# Editing a minibinder against a bacterial lipoyl-binding domain

The binder covers an exposed β-strand of its target, a bacterial lipoyl-binding domain-containing protein, along with a neighboring loop. This surface offers backbone groups for hydrogen bonding, small hydrophobic side chains and a glutamate in the loop.

Target sequence: MPNTVIKMPQLGESVAEGTIGRWLKKPGDRVERDEPLVEIQTDKVNAEVPSPVAGILQQILLPEGTTASVKTDMAIIGDESPDAASPPSASDAPGAQGPEGTTSQRTPLRRRR

Starting binder, 91 residues: QYYNGGPIRFTFKNKDVDGADIILGMLRNAESPYQAERAIESIYAQREYFSRSDFINAIVRYAGEKYRNYYSKYSKDELIDILREYAIEAQ

Computed backbone of the complex, before any changes:
């Protein structure tokens, strides 16, 4: 029930609208958090807009080629639905147990002054 | 596995794009200090597309135009840190 509505982002302070260039996912697809969903075009930039949540792309509200103002609803991401098409467990890679190489984030920036 | 790309990735369509306009637009998407920090991380990751002037132009929208010369002495990385503080405080 708690769906997430994805809205047209502000892609420049002077930019009031964007055009859907293409959807990188289709309804029914599983998406991960930060996974790209859609390419938006303005006269200044192309942008890839990611999903802020994991879930299922339930509905596309703005088809490719549509121009819409900032904050217009573009898509709905919903809870994962456990249908017959549940994804298989893909993490059964045999073998290597080695710790994942973890690179430290760069250190926080020092206080100014 | 996670897709590791950050909030919004962009490509400038031409070299005449006003970088401060893009910076300020991205920061206006933020509705929390967390989202402001994420926007700054995205800007930092793509900082090669922006000049020092772009960051100064963005900062003076918060600080006031009369402070422009104060910021002219800072490096790009220092300007990004200053902008981060303004963007978070604006939330």
């Amino acid at each position: 029930m708690p769906n997430t509505v994805i809205k047209m982002p502000q892609l420049g302070e002077s930019v009031a609208e964007g055009t859907i260039g293409r959807w990188l996912k289709k309804p029914g697809d599983r998406v991960e958090r930060d996974e790209p969903l859609v390419e938006i075009q303005t006269d200044k930039v192309n942008a890839e807009v990611p999903s802020p949540v994991a879930g299922i792309l339930q509905q596309i509200l703005l088809p490719e080629g549509t121009t819409a103002s900032v904050k217009t609803d573009m898509a709905i991401i919903g809870d994962e639905s456990p249908d017959a098409a549940s994804p298989p467990s893909a993490s059964d890679a045999p073998g290597a147990q080695g710790p994942e190489g973890t690179t430290s984030q760069r250190t926080p920036l020092r206080r100014r002054r | 596995q996670y897709y590791n790309g950050g909030p919004i990735r962009f490509t400038f369509k031409n070299k005449d794009v006003d970088g401060a306009d893009i910076i300020l637009g991205m920061l206006r998407n933020a509705e929390s200090p967390y989202q402001a920090e994420r926007a700054i991380e995205s800007i930092y990751a793509q900082r090669e597309y922006f000049s020092r002037s772009d960051f100064i132009n963005a900062i003076v929208r918060y600080a006031g135009e009369k402070y422009r010369n104060y910021y002219s002495k800072y490096s790009k990385d220092e300007l990004i840190d200053i902008l981060r503080e303004y963007a978070i405080e604006a939330q």

All structures and binding outcomes here are computed, and none comes from an assay.

At the start, binder R9, T11 and K13 pair their backbones with target E48, N46 and K44. Binder helix 1 lies along the loop, where D21 hydrogen-bonds to target E13 and S14. Each round edits the parent, the best design so far. Below, residues belong to the binder unless marked as the target's.

## Round 1: Y34E/R84K

What comes of Y34E in helix 2 with R84K in helix 5?

Prediction: The pair is favored by the calculation and carried forward. Y34 only grazed target R33, and neither E34 nor either side chain at 84 holds a steady contact. The binder shifts, but the contacts do not explain the gain.

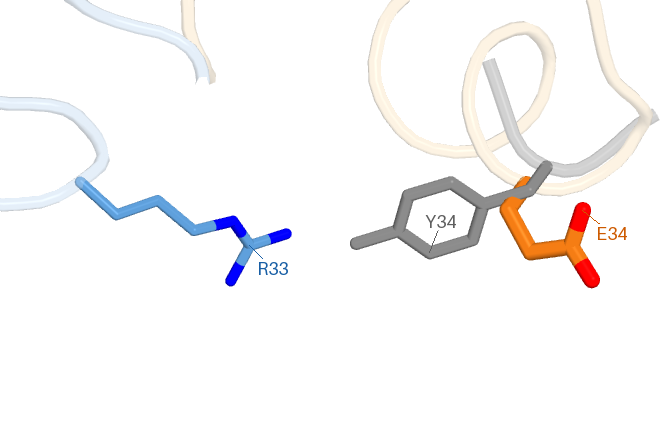
Y34E near target R33, with the old side chain gray, the new one orange and the target blue. Dashes in these pictures mark polar contacts in a single prediction; the text counts only contacts that most of the models share.

## Round 2: Y3W/D21Y

How do two larger side chains fare, Y3W in the opening loop and D21Y in helix 1?

Prediction: They are strongly disfavored, and the parent stays. Y21 spreads over target G12 to V15 and K44, keeping the backbone-to-backbone bond to target E13 but losing aspartate's other hydrogen bonds. A bulky ring probably cannot replace a small carboxylate in this loop. W3 also loses Y3's contacts with target R33 and D34, so either edit may contribute.

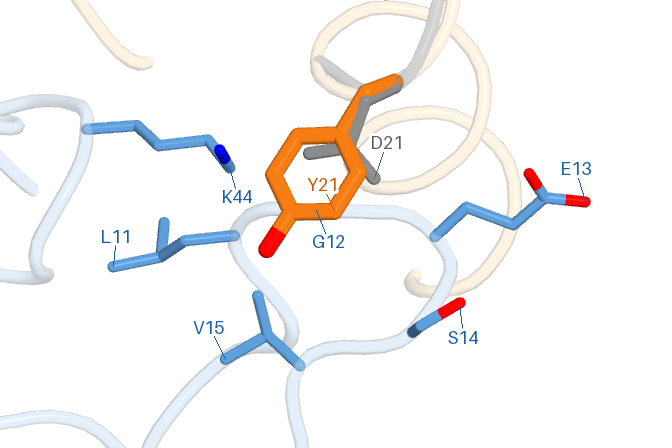
D21Y with target L11 to V15 and K44, the old binder overlaid on the new pose.

## Round 3: P7A/R61Y

What follows from P7A in the opening loop and R61Y in helix 3?

Prediction: Binding is predicted to weaken, so both are dropped. R61 formed a salt bridge with target E13, which the uncharged tyrosine merely brushes. Position 7 has only glancing contacts either way, making the lost charge pair the likelier cause.

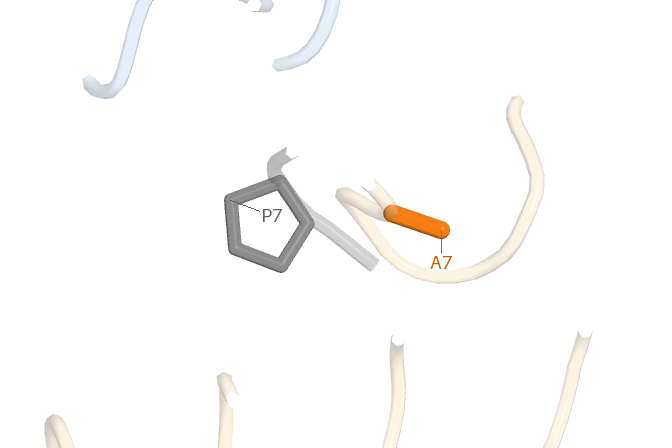
P7A, the old binder overlaid on the new pose, with no target residue close enough to draw.

## Round 4: A39V/R52K

Does it matter if helix 2 takes A39V and helix 3 takes R52K?

Prediction: The edits are predicted to strengthen binding and join the parent. Neither position contacts the target steadily, but the binder moves and I8 settles against target P9. The larger valine may act indirectly through the binder's own packing, though its effect is not isolated.

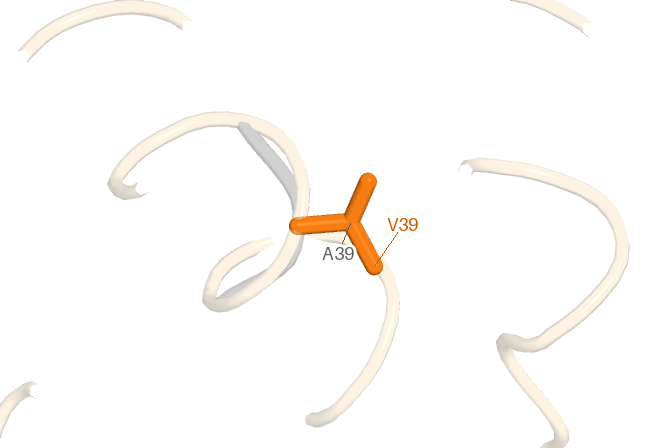
A39V in overlay, with no target residue in drawing range.

## Round 5: L24R/Y74A

What does L24R in helix 1 do alongside the loop edit Y74A?

Prediction: Computed binding is about the same, and the parent is kept. R24 lies against target E13 as leucine did and adds a salt bridge. A74 meets target R111, while I8 leaves target P9. In this combination, an extra charge pair brings no net benefit.

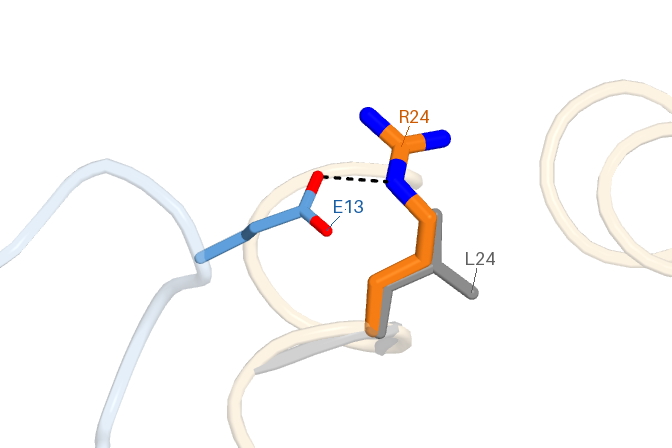
L24R in overlay, with target E13.

## Round 6: Y49K/S53Q

How does the design respond to Y49K in helix 2 and S53Q in helix 3?

Prediction: The calculation favors this design, which becomes the parent. Neither site has a lasting target contact before or after. In the shifted pose, M26 rests against target L11, a hydrophobic pairing that might help, though the contacts do not show how either edit produces it.

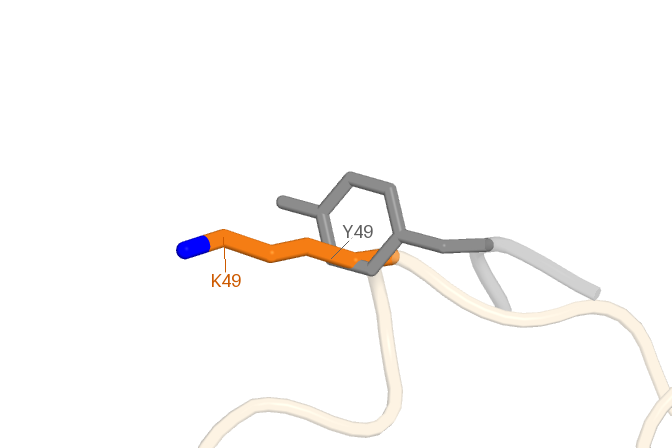
Y49K, with no target residue near enough to show.

## Round 7: Y3F/Y70F

What happens when Y3F and Y70F each remove a hydroxyl?

Prediction: Modelled binding hardly changes, and neither edit is kept. The tyrosines made only faint contacts, Y3 with target P50 and Y70, in helix 4, with target L109 and R110. These vanish, as does the packing of I8 on target P9 and of Y67 and Y71 on target P108, suggesting that all are dispensable.

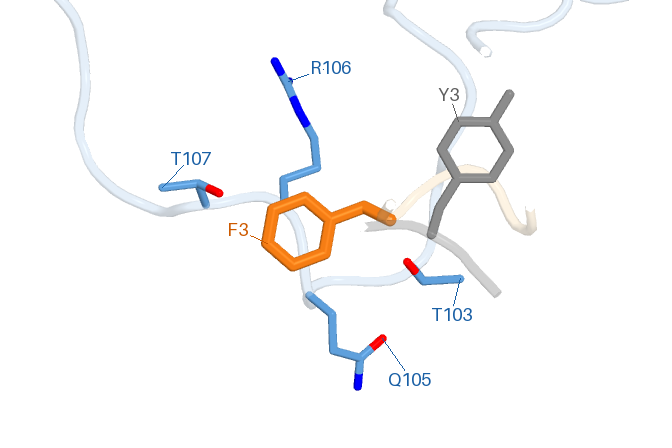
Y3F in overlay, with target T103, Q105, R106 and T107.

## Round 8: Y3K/V17I

What is the effect of the loop edits Y3K and V17I?

Prediction: The calculation shows no clear preference, so the parent stands. I17 leans on target K44 just as the smaller valine did, and K3 finds no steady partner. The contacts of I8 with target P9 and M26 with target L11 lapse without evident cost, so they may not explain the earlier gains.

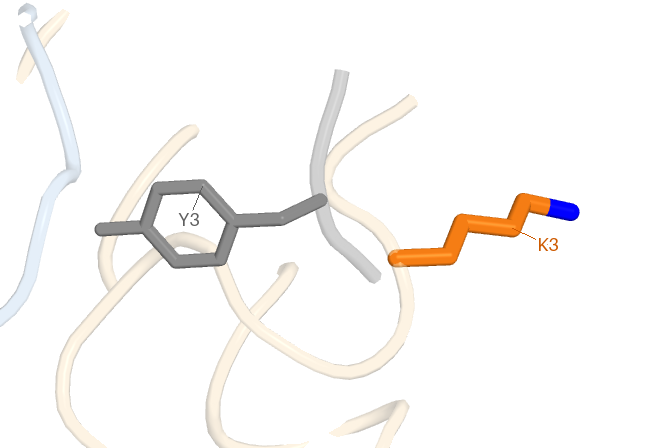
Y3K in overlay, with no target residue close enough to draw.

## Round 9: R38W/E89K

How do R38W in helix 2 and E89K in helix 5 fare?

Prediction: They are predicted to weaken binding greatly and are discarded. R38 formed a salt bridge with target D34, despite the like charge of nearby target R33. W38 lies against target P52 instead. As the binder moves, E31 pairs with target K71, N29 loses its hydrogen bond to target Q10, and packing on target P108 disappears. E89 only skimmed target L109, so losing arginine seems the likelier cause, although the charge reversal at 89 may contribute.

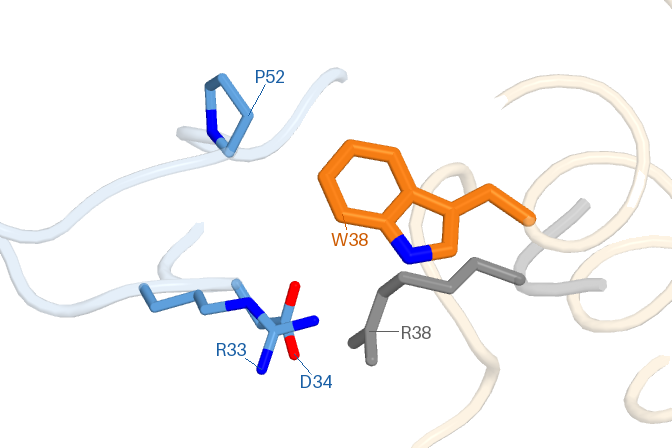
R38W with target R33, D34 and P52.

## Round 10: Y70E/E78D

What if Y70E adds an acid to helix 4 while E78D shortens one in helix 5?

Prediction: Expected binding stays about level, and the parent remains. Neither new side chain engages the target steadily. Y70's light touch on target L109 and R110 is again lost without apparent penalty, as is M26's contact with target L11.

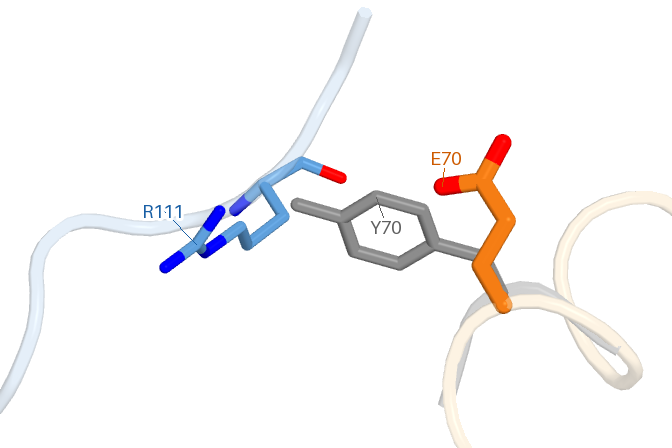
Y70E in overlay, with target R111.

## Round 11: Y3E/G25D

What comes of two new acids, Y3E in the opening loop and G25D in helix 1?

Prediction: The calculation heavily disfavors them, and they are dropped. The binder cannot be placed reliably, so its new contacts are unknown. G25 sat just within reach of target Q10, G12 and E13, where aspartate could crowd the loop and repel the glutamate. That is an inference, and Y3E may share the blame.

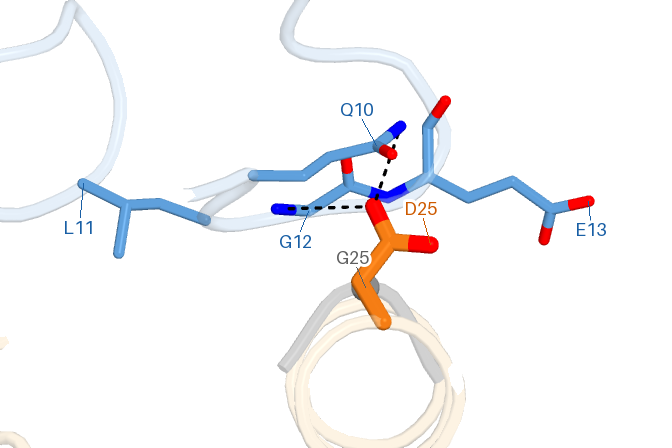
G25D with target Q10, L11, G12 and E13.

## Round 12: V39A/Y74L

What happens when V39A restores the original alanine, together with Y74L?

Prediction: Weaker binding is predicted, so the parent keeps V39 and Y74. Position 39 still has no steady target contact, and L74 loses a slight one with target R110. Y67 and Y71 leave target P108, and Y86 loses its hydrogen bond to the target L109 backbone. Taken with round 4, this hints that valine helps indirectly, though both rounds include another edit.

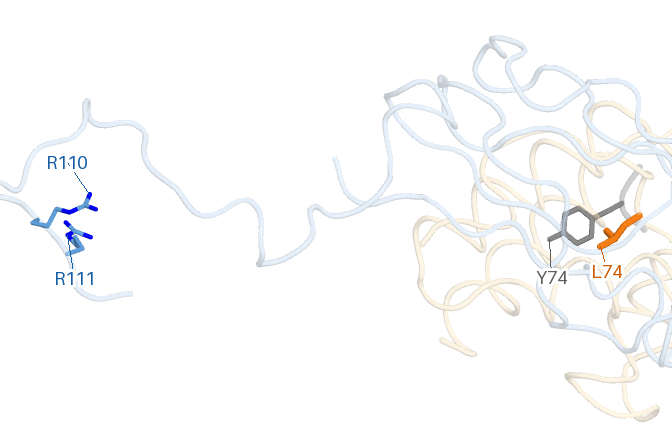
Y74L with target R110 and R111.

## Round 13: F10Y/N29H

How does the design take F10Y in the strand and N29H in helix 1?

Prediction: It is strongly disfavored and set aside. F10 covered target V45 and A47, whereas Y10 scarcely reaches target N46, perhaps because a hydroxyl suits that nonpolar patch poorly. H29 touches target P9, Q10 and K71 but lacks asparagine's hydrogen bond to the target Q10 backbone. Contacts with target P108 and L109 also go. Either edit could be responsible.

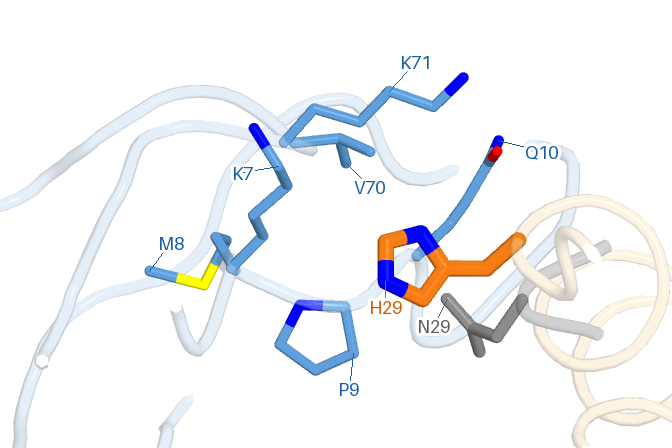
N29H with target K7 to Q10, V70 and K71.

## Round 14: R9V/Y70M

What does R9V in the strand do with Y70M in helix 4?

Prediction: Computed binding is essentially unchanged, and the parent stays. V9 keeps the backbone hydrogen bond to target E48. Strand pairing uses main-chain atoms, which probably explains why such a different side chain is tolerated. M70 makes no steady contact.

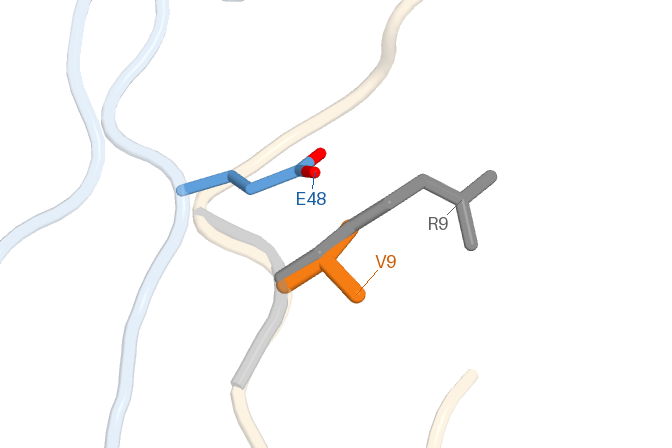
R9V with target E48.

## Round 15: Y3F/E85D

How does Y3F fare when paired with E85D in helix 5?

Prediction: The calculation rates it about even with the parent, which is retained. Marginal contacts of Y3 with target P50 and E85 with target L109 disappear, and M26 leaves target L11. None appears to contribute much.

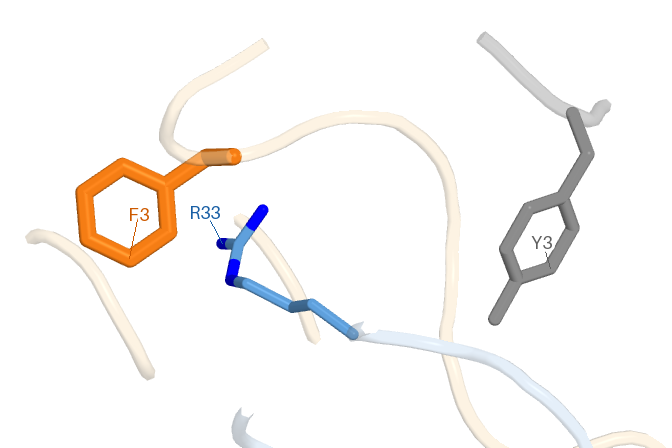
Y3F in overlay, with target R33.

## Round 16: I82Q/A90G

What follows from I82Q and A90G, both in helix 5?

Prediction: Little change in binding is expected, and neither is adopted. I82 only grazed target L109, and position 90 has no steady partner. P7 gains contact with target D34, while Y67, Y71 and Y86 lose the same contacts as in round 12, here without a net cost.

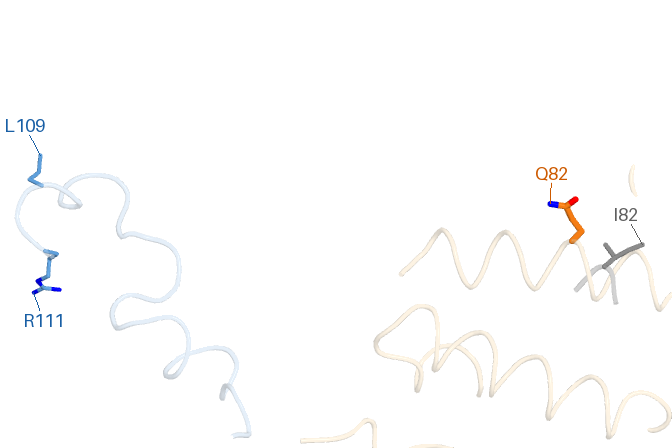
I82Q with target L109 and R111.

## Round 17: Y74H/E89Q

What is the effect of the loop edit Y74H with E89Q in helix 5?

Prediction: Modelled binding holds roughly steady, and the parent is unchanged. Faint contacts of Y74 with target R110 and E89 with target L109 go. Y67, Y71 and Y86 again lose contacts with the target's tail, so those losses alone are unlikely to explain round 12.

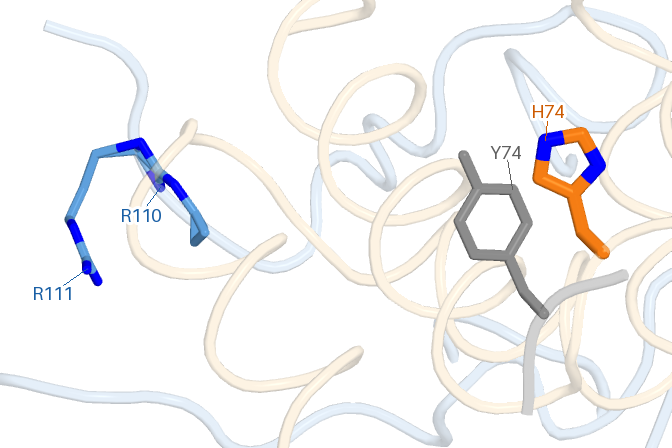
Y74H with target R110 and R111.

## What does this target want from a binder?

The best design carries Y34E/A39V/Y49K/R52K/S53Q/R84K, from rounds 1, 4 and 6. The calculation favors it by a wide margin over the start and models its interface confidently.

Final sequence: QYYNGGPIRFTFKNKDVDGADIILGMLRNAESPEQAERVIESIYAQREKFSKQDFINAIVRYAGEKYRNYYSKYSKDELIDILKEYAIEAQ

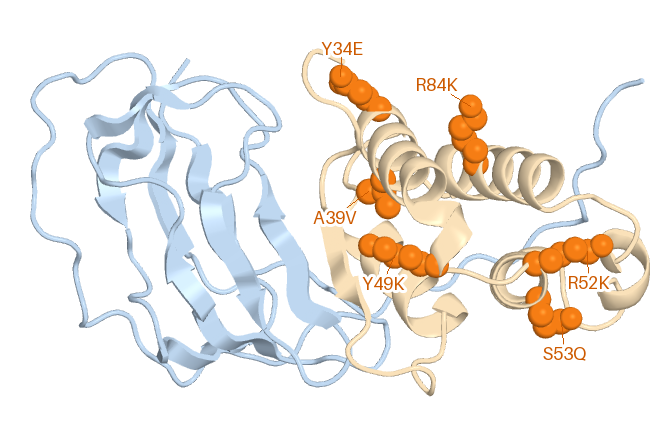
The final complex, with the target pale blue, the binder pale orange and side chains that differ from the start as orange spheres.

The predictions favor preserving the central interface. None of the retained edits contacts the target steadily, so their benefit is presumably indirect.

Along the target's strand, the favored design pairs backbones through positions 9, 11 and 13, with either arginine or valine tolerated at 9. Nonpolar F10, F12 and I22 cover target V45. At the target's loop, the predictions favor compact hydrogen-bonding side chains, D21 and N29, with glycine at 25. They also favor positive charges at R38 and R61, opposite target D34 and E13. Tyrosine packing on target P108 appears optional, and position 70 accepts varied side chains.

The calculations argue against a bulky ring at 21, an acid at 25, aromatic replacements for either salt-bridging arginine, and F10Y with N29H. Because every round pairs two edits, these preferences for single positions remain inferences.